# A helical minibinder against a DUF6998 domain

The starting design is a 76-residue minibinder that lays two helices against a DUF6998 domain-containing protein from Caulobacteraceae. All structures and binding effects described here come from computation, and none has been measured.

Target sequence: MDELRVRKVVRTSNSPVGDYGELLFAKAFGWQLESNSAAGHDATDGRGTRYQIKARRLSAPSGSRQLSAIRRLNDKTFDYLAAVLFDANFKVSRAVIIPHSVVASRARRREHTNSWLFMLEDRVWLVPGARDVTAELAVAAAAF

Starting design: NESREEIKRELRSEFKELIEFRRIMMRRYRGKGPSSLEQVKRGVRRLLEFIRERYKPYISEEDFEEILSEVEEEMQ

Co-folded model of the target and the binder:
Amino acid sequence: MDELRVRKVVRTSNSPVGDYGELLFAKAFGWQLESNSAAGHDATDGRGTRYQIKARRLSAPSGSRQLSAIRRLNDKTFDYLAAVLFDANFKVSRAVIIPHSVVASRARRREHTNSWLFMLEDRVWLVPGARDVTAELAVAAAAF
Amino acid sequence: NESREEIKRELRSEFKELIEFRRIMMRRYRGKGPSSLEQVKRGVRRLLEFIRERYKPYISEEDFEEILSEVEEEMQ
Repeated sequence: MDELRVRKVVRTSNSPVGDYGELLFAKAFGWQLESNSAAGHDATDGRGTRYQIKARRLSAPSGSRQLSAIRRLNDKTFDYLAAVLFDANFKVSRAVIIPHSVVASRARRREHTNSWLFMLEDRVWLVPGARDVTAELAVAAAAF
Repeated sequence: NESREEIKRELRSEFKELIEFRRIMMRRYRGKGPSSLEQVKRGVRRLLEFIRERYKPYISEEDFEEILSEVEEEMQ
């Protein structure tokens, strides 16, 4: 039982893609990365604003836009979602910062895993409150 | 046991992704000078440390290094 839960935890943890995204956001904005996996957010800025960071590498332009599962969404453990899409060559394709309220209104709950799924489709960049940060991450990637 | 082997399979998968990342980034920065390549190597080491910390509760350092070596050989 505990071994299955460990496997599920490991399967939901960041891959190198996610870790790279975290490093880029931290570099771009000066955020402090959170080491405590129970915190419910991945980074904070100098004002204490909390960020959940998600990254996805697209093998093709039509690849899935589903971000990795979000847990404890209703607990509001983060204030913003910061997300980056990479192309197959790890070049920054698009990036956005969006308020928790946008995530909460658009995410769909998965009852079986008690988590939420968020589809990072292009129309998200048009939602009020969304901040396009593609250029900022591209600059950070150039200085990686 | 079976769950430990599943964790090791997941670690191997993360190593394969990291090595692919390294190859792509080294290719992108080829010819841009030694300082650019050192930046990539430093970044890859940071990503490796993220993996190490994630698996530290589940995988001994000895097994971690052994699995990394196996994957590096496999992907040559």

The binder's helix 1 runs from the target's amino-terminal segment, past Pro16, to an aromatic patch formed by the target's Tyr20, Phe90 and Phe144. Helix 2 comes back alongside it, passing the target's Phe144, Leu23, Asp19 and Asn14. Salt bridges join the binder's Glu20 to the target's Arg57 and the binder's Arg54 to the target's Asp19.

Each design below is compared with the reference, meaning the best design up to that point. Substitutions are always in the binder.

## The end of helix 2 and the aromatic patch

With phenylalanine in place of Tyr55, the modelled interaction gets weaker. In the reference, this helix 2 tyrosine only grazes the target's Val10, and the phenylalanine makes no lasting contact with the target. The hydroxyl may help position the ring or suit its partly exposed surroundings, but so faint a contact says little about the cause. Tyr55 stays.

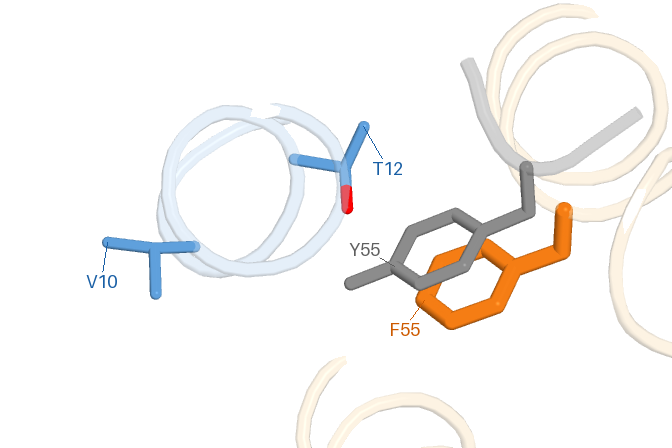
Phenylalanine in place of Tyr55 near the target's Val10 and Thr12, with the old side chain in gray, the new one in orange and target residues in blue. The close-ups each come from a single predicted structure, whose polar contacts are dashed; the text goes by what most predictions agree on, which may be fewer bonds.

A design with proline in place of Glu6 and phenylalanine in place of Gln39 scores far below the reference. Glu6, early in helix 1, only brushes the target's Arg7, while Gln39 in helix 2 rests against the target's Phe144. With both changed, the binder can no longer be placed reliably. Proline lacks the backbone NH that a helix uses for hydrogen bonding, and a rigid ring might crowd Phe144, so either substitution could be responsible.

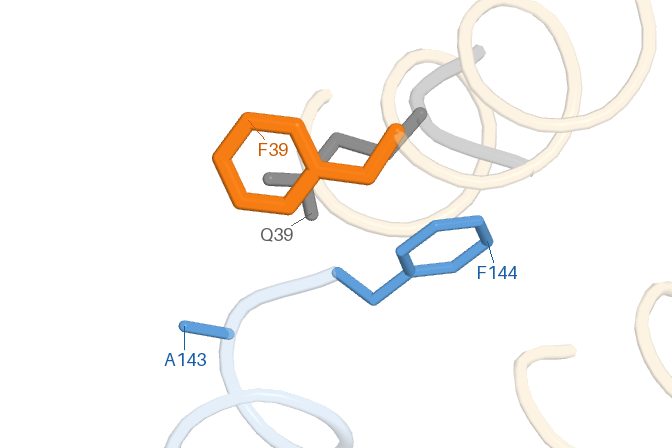
Phenylalanine in place of Gln39, shown with the target's Ala143 and Phe144.

Leucine in place of Met25 has a strongly negative predicted effect. The helix 1 methionine lies against the target's Phe144, whereas the leucine design has no dependable binding arrangement. Both side chains are hydrophobic, but methionine is long and flexible, and leucine is shorter and branched. That difference in shape may matter beside the aromatic ring.

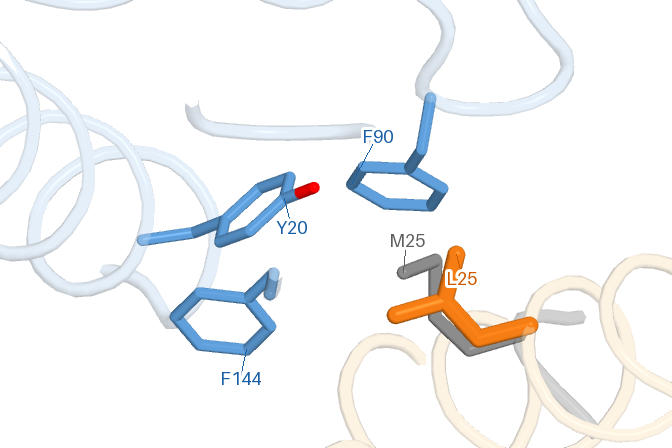
Leucine in place of Met25, beside the target's Tyr20, Phe90 and Phe144.

Putting isoleucine in place of Phe21 gives a design predicted to bind much more weakly. Phe21 reaches from helix 1 into the middle of the patch, meeting the target's Tyr20, Phe90 and Phe144. With isoleucine, the position of the binder becomes uncertain. A smaller, branched side chain probably cannot supply the broad, flat surface that these rings accommodate.

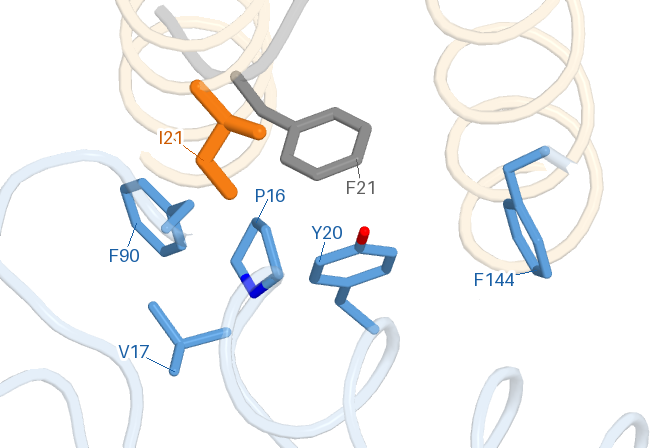
Isoleucine in place of Phe21, among the target's Pro16, Val17, Tyr20, Phe90 and Phe144.

Aspartate in place of Glu20, together with methionine in place of Ile24, makes the modelled interaction much weaker. In the reference, Glu20 pairs with Arg57 on a target strand, and Ile24, a helical turn further on, sits against the target's loop at Asn89 and Phe90. The variant yields no trustworthy complex. Aspartate keeps the charge but shortens its reach, and methionine trades a compact shape for a flexible one. Their effects cannot be separated here.

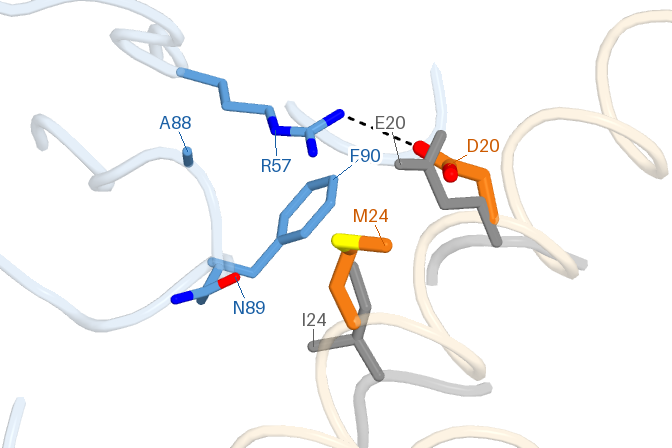
Methionine in place of Ile24 and aspartate in place of Glu20, with the target's Arg57, Ala88, Asn89 and Phe90.

For aspartate in place of Glu10 combined with tyrosine in place of Glu17, the predicted effect is strongly negative. These helix 1 glutamates lie against the target's Val10 and Pro16 respectively, a reminder that the carbon stem of a charged side chain can serve as a packing surface. One substitution shortens that stem and the other introduces a bulky ring. No reliable placement emerges, and this design alone cannot say which is at fault. The starting design remains the reference.

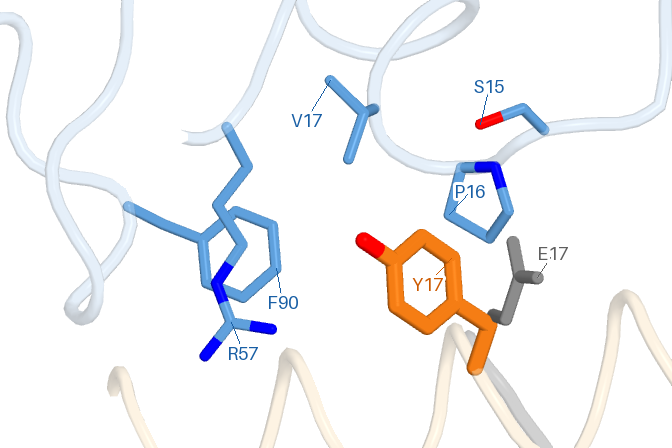
Tyrosine in place of Glu17, near the target's Ser15, Pro16, Val17, Arg57 and Phe90.

## Along both helices

Lysine in place of Glu53 scores above the reference. Neither side chain makes a sustained contact with the target from this helix 2 position, but the binder's Leu47 now reaches the target's Tyr20. Reversing the charge might alter the binder's own electrostatics or how the helix settles, although the contacts do not establish a cause. This design becomes the reference, and Lys53 carries forward.

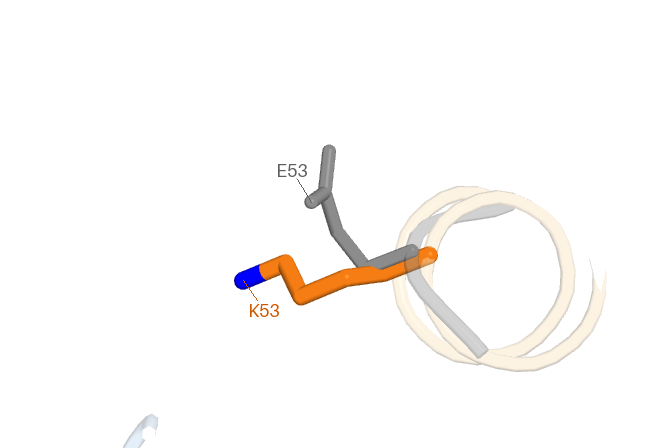
Lysine in place of Glu53, with no target residue close enough to be drawn.

Tyrosine in place of Glu17, this time by itself, is predicted to bind far more weakly. Glutamate lies against the target's Pro16, and with tyrosine the complex is again poorly defined. The ring may be too bulky here, or the carboxylate may be needed. This substitution could account for the earlier result with the pair, which leaves the effect of aspartate at position 10 unknown.

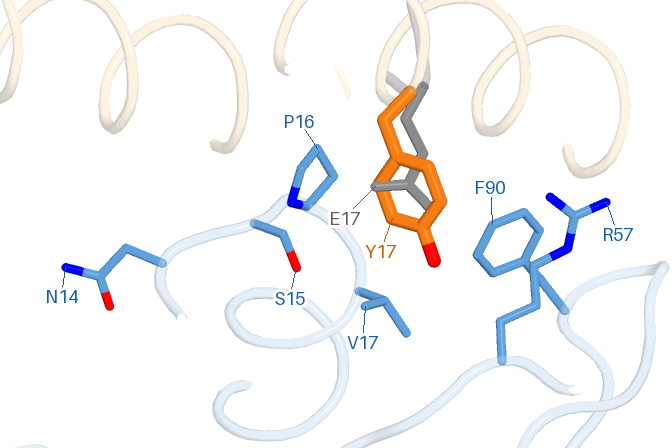
Tyrosine in place of Glu17, shown with the target's Asn14 to Val17, Arg57 and Phe90.

With valine in place of Arg46, the modelled interaction is about unchanged. Both side chains touch the target's Leu23 from helix 2, suggesting that this contact needs only some nonpolar surface. Elsewhere, the binder's Phe21 gains the target's Pro16, and the binder's Arg28 meets the target's Lys91 and hydrogen bonds to the Phe90 backbone. The binder's Glu20 loses its salt bridge to Arg57, and its Leu47 loses Tyr20. These changes may offset one another, and the reference keeps Arg46.

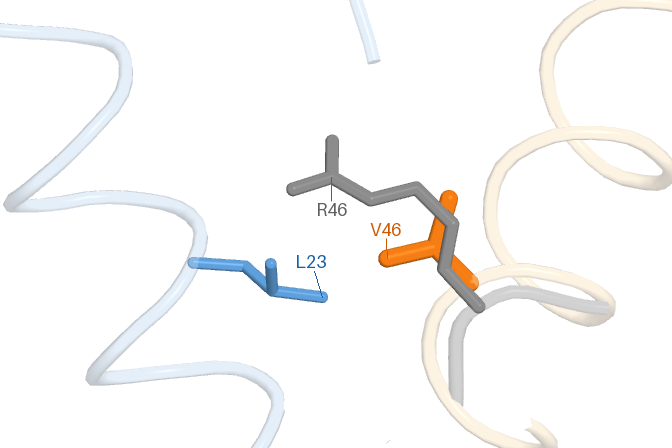
Valine in place of Arg46, next to the target's Leu23.

Aspartate in place of Glu6 also scores about level with the reference. Glu6 forms a salt bridge with the target's Arg7 in this reference, and the shorter aspartate has no stable partner on the target. Meanwhile, the binder's Arg28 gains a hydrogen bond to the backbone of the target's Phe90. That particular salt bridge seems dispensable, at least while the negative charge remains. Glu6 is retained.

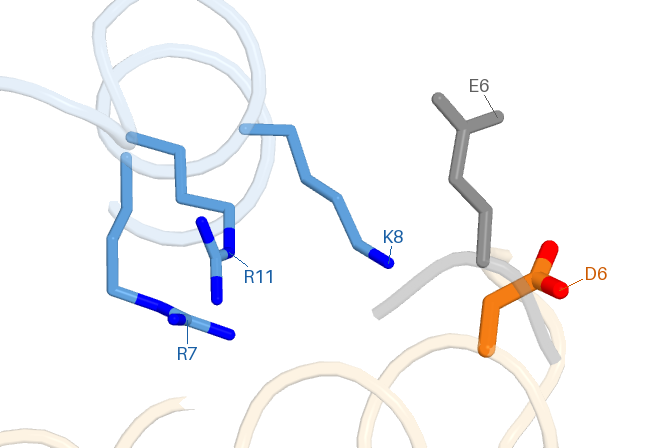
Aspartate in place of Glu6, near the target's Arg7, Lys8 and Arg11.

A design carrying valine in place of both Phe21 and Tyr55 is predicted to bind much more weakly. Phe21 normally sits among the target's Tyr20, Phe90 and Phe144, while Tyr55 just skims Val10. Without the two rings, the binder finds no convincing position. The result fits the idea that position 21 needs a large, flat side chain, but an earlier change at Tyr55 was also unfavorable, so both may contribute.

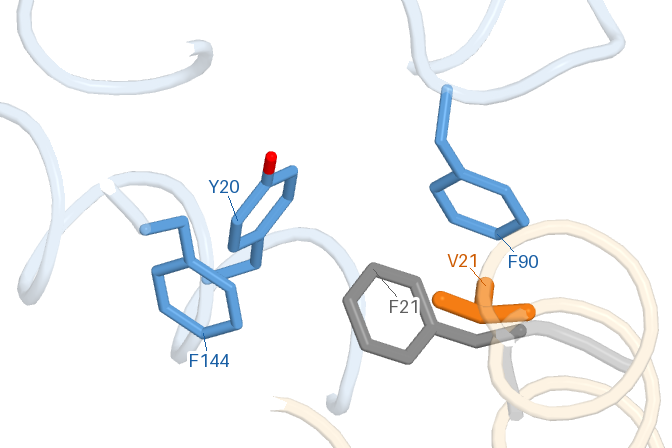
Valine in place of Phe21, with the variant laid onto the earlier design's pose beside the target's Tyr20, Phe90 and Phe144.

## The amino-terminal contacts and the flanks

With glutamate in place of Ser3 and valine in place of Ile19, the modelled interaction gets stronger. Ser3, at the start of helix 1, hardly reaches the target's Glu3, whereas the new glutamate forms a salt bridge with the target's Arg7. Neither residue at binder position 19 holds a contact with the target. The binder's Tyr55 also gains the target's Arg11, and its Glu10 loses Val10. Added negative charge beside a basic stretch is a plausible explanation, but neither substitution is tested alone. Both carry forward in the new reference.

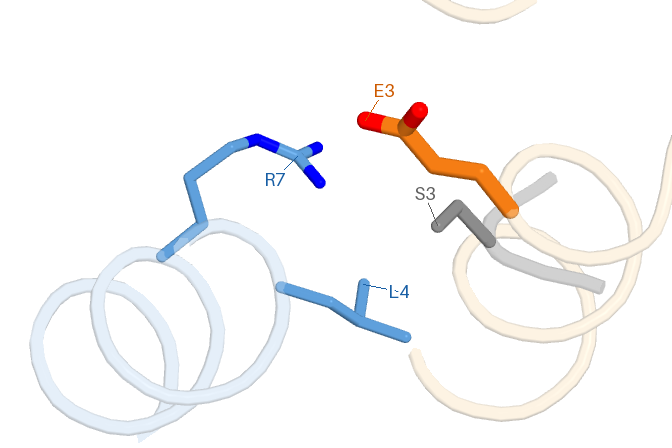
Glutamate in place of Ser3 near the target's Leu4 and Arg7, with the old binder laid onto the new pose.

Methionine in place of Glu6, along with asparagine in place of Phe50, scores far below this reference. Glu6 now lies against the target's Leu4 and pairs with Lys8, while methionine touches Val6 instead. On helix 2, Phe50 covers the target's Asp19 and Leu23, but the small, polar asparagine keeps only Asp19.

The binder's Glu10 and Tyr55 also lose the target's Arg11, and its Leu47 loses Tyr20. New contacts from the binder's Glu17, Met25 and Tyr29 to the target's Val17, Phe144 and Ala141, respectively, evidently do not compensate. The lost charge and the lost hydrophobic cover could each matter.

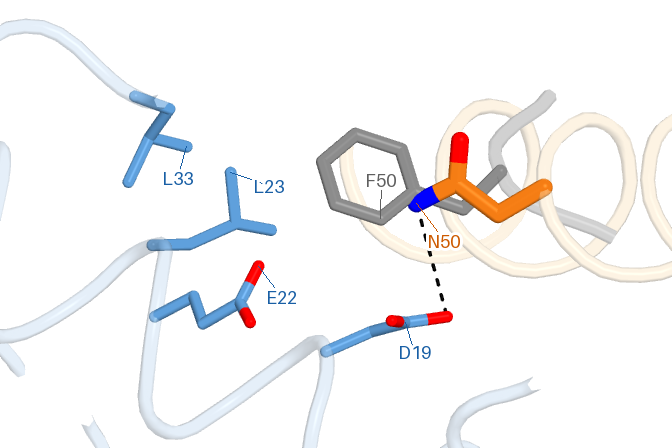
Asparagine in place of Phe50, with the target's Asp19, Glu22, Leu23 and Leu33.

The predicted effect of leucine in place of Glu6 is strongly negative. Leucine touches the target's Glu3 and gives up both the Leu4 contact and the Lys8 salt bridge. The binder's Ile7 gains the target's Val6, while its Tyr55 loses Arg11. Since aspartate was tolerated earlier without a salt bridge, the likeliest reading is that position 6 benefits from negative charge near this basic segment, more than from any one pairing.

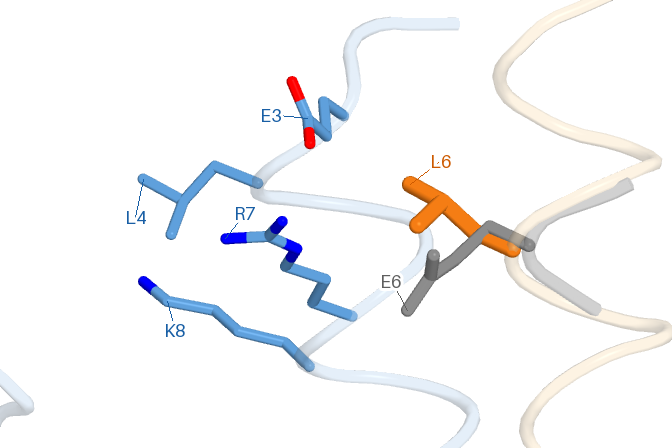
Leucine in place of Glu6, among the target's Glu3, Leu4, Arg7 and Lys8.

When tyrosine goes in place of Arg28, the modelled interaction becomes much weaker. From the far end of helix 1, arginine hydrogen bonds to the backbone of the target's Asn89. Tyrosine leans against Lys91 instead, the binder shifts on the target, and the binder's Glu10 and Tyr55 both lose the target's Arg11. Arginine's long reach and hydrogen bond donors may help hold the whole helix in register. The reference is unchanged.

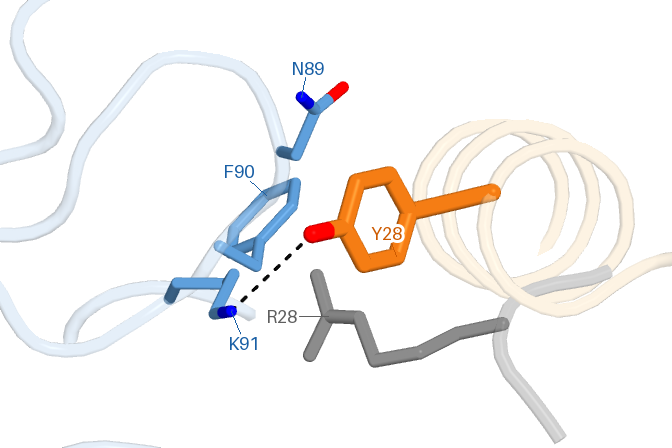
Tyrosine in place of Arg28, beside the target's Asn89, Phe90 and Lys91.

## The face of helix 2 and the loop beyond

Leucine in place of Gly43 gives a design predicted to bind more tightly. Having no side chain, the helix 2 glycine scarcely reaches the target's Phe144, while leucine nestles against both Tyr20 and Phe144. It probably fills an empty space beside the aromatic patch, and leucine also favors a helix more than glycine does. The binder's Glu17 gains the target's Val17 and its Ile51 gains Pro16, although its Leu47 loses Leu23 and its Tyr55 loses Arg11. This design becomes the reference.

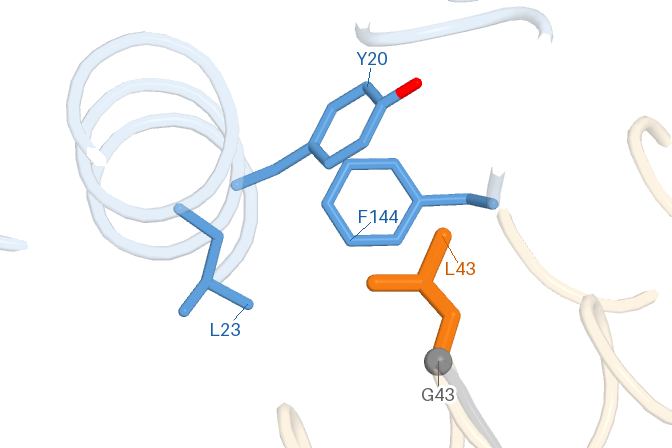
Leucine in place of Gly43, with the target's Tyr20, Leu23 and Phe144.

Phenylalanine in place of Tyr58 has an essentially neutral predicted effect. In the reference, this residue in the loop after helix 2 has no persistent target contact, and phenylalanine only brushes the target's Arg11. The binder's Tyr29 gains the target's Phe144, while its Glu17 loses a hydrogen bond to the Val17 backbone. The hydroxyl seems to matter little at this edge, and Tyr58 stays.

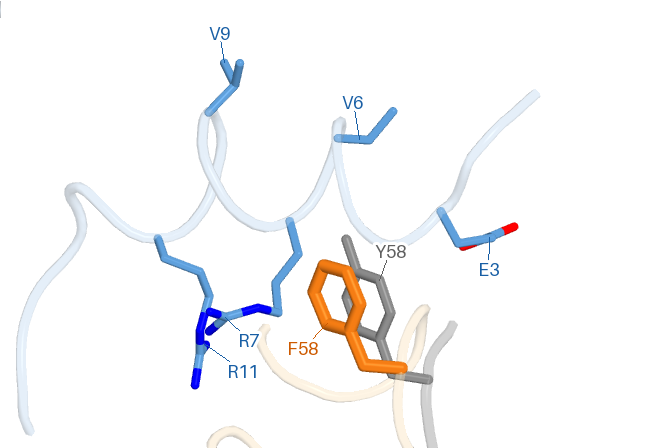
Phenylalanine in place of Tyr58, near the target's Glu3, Val6, Arg7, Val9 and Arg11.

## The interface as a whole

The best design overall carries glutamate in place of Ser3, valine in place of Ile19, leucine in place of Gly43 and lysine in place of Glu53. It scores far above the starting design, and its interface is predicted with confidence.

Final design: NEEREEIKRELRSEFKELVEFRRIMMRRYRGKGPSSLEQVKRLVRRLLEFIRKRYKPYISEEDFEEILSEVEEEMQ

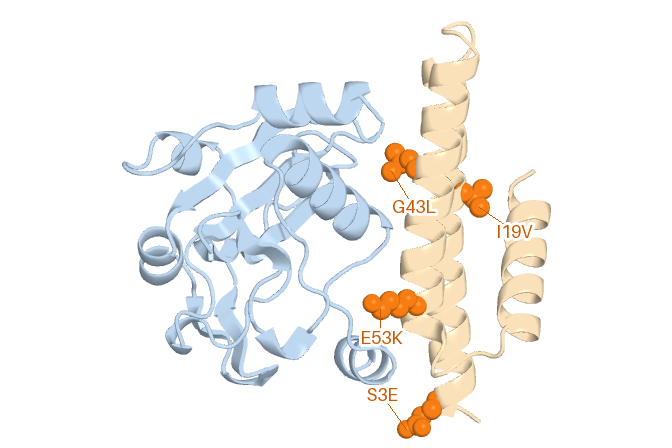
The final complex, with the target in pale blue, the binder in pale orange and the side chains that differ from the start as orange spheres.

The predictions favor close hydrophobic coverage of the target's Tyr20, Phe90 and Phe144. On the binder, that means an aromatic ring at 21 and leucine at 43, flanked by Ile24 and Gln39. Methionine is preferred over leucine at 25, although it makes no steady contact in the final complex. The binder's Leu47, Phe50 and Ile51 extend the packing over the target's Pro16, Asp19, Tyr20 and Leu23, and position 46 accepts either arginine or valine.

Around this core, the favored binder keeps Glu17 against the target's Pro16 and Val17, Arg28 at the Asn89 backbone and Tyr55 near Val10. Its Glu20 and Arg54 pair with the target's Arg57 and Asp19, though neither is changed in isolation. Acidic side chains early in helix 1 appear to suit the target's basic amino-terminal segment, and lysine is favored at 53 for reasons the contacts leave open. The predictions argue against small branched residues at 21, tyrosine at 17 or 28, and a hydrophobic side chain at 6.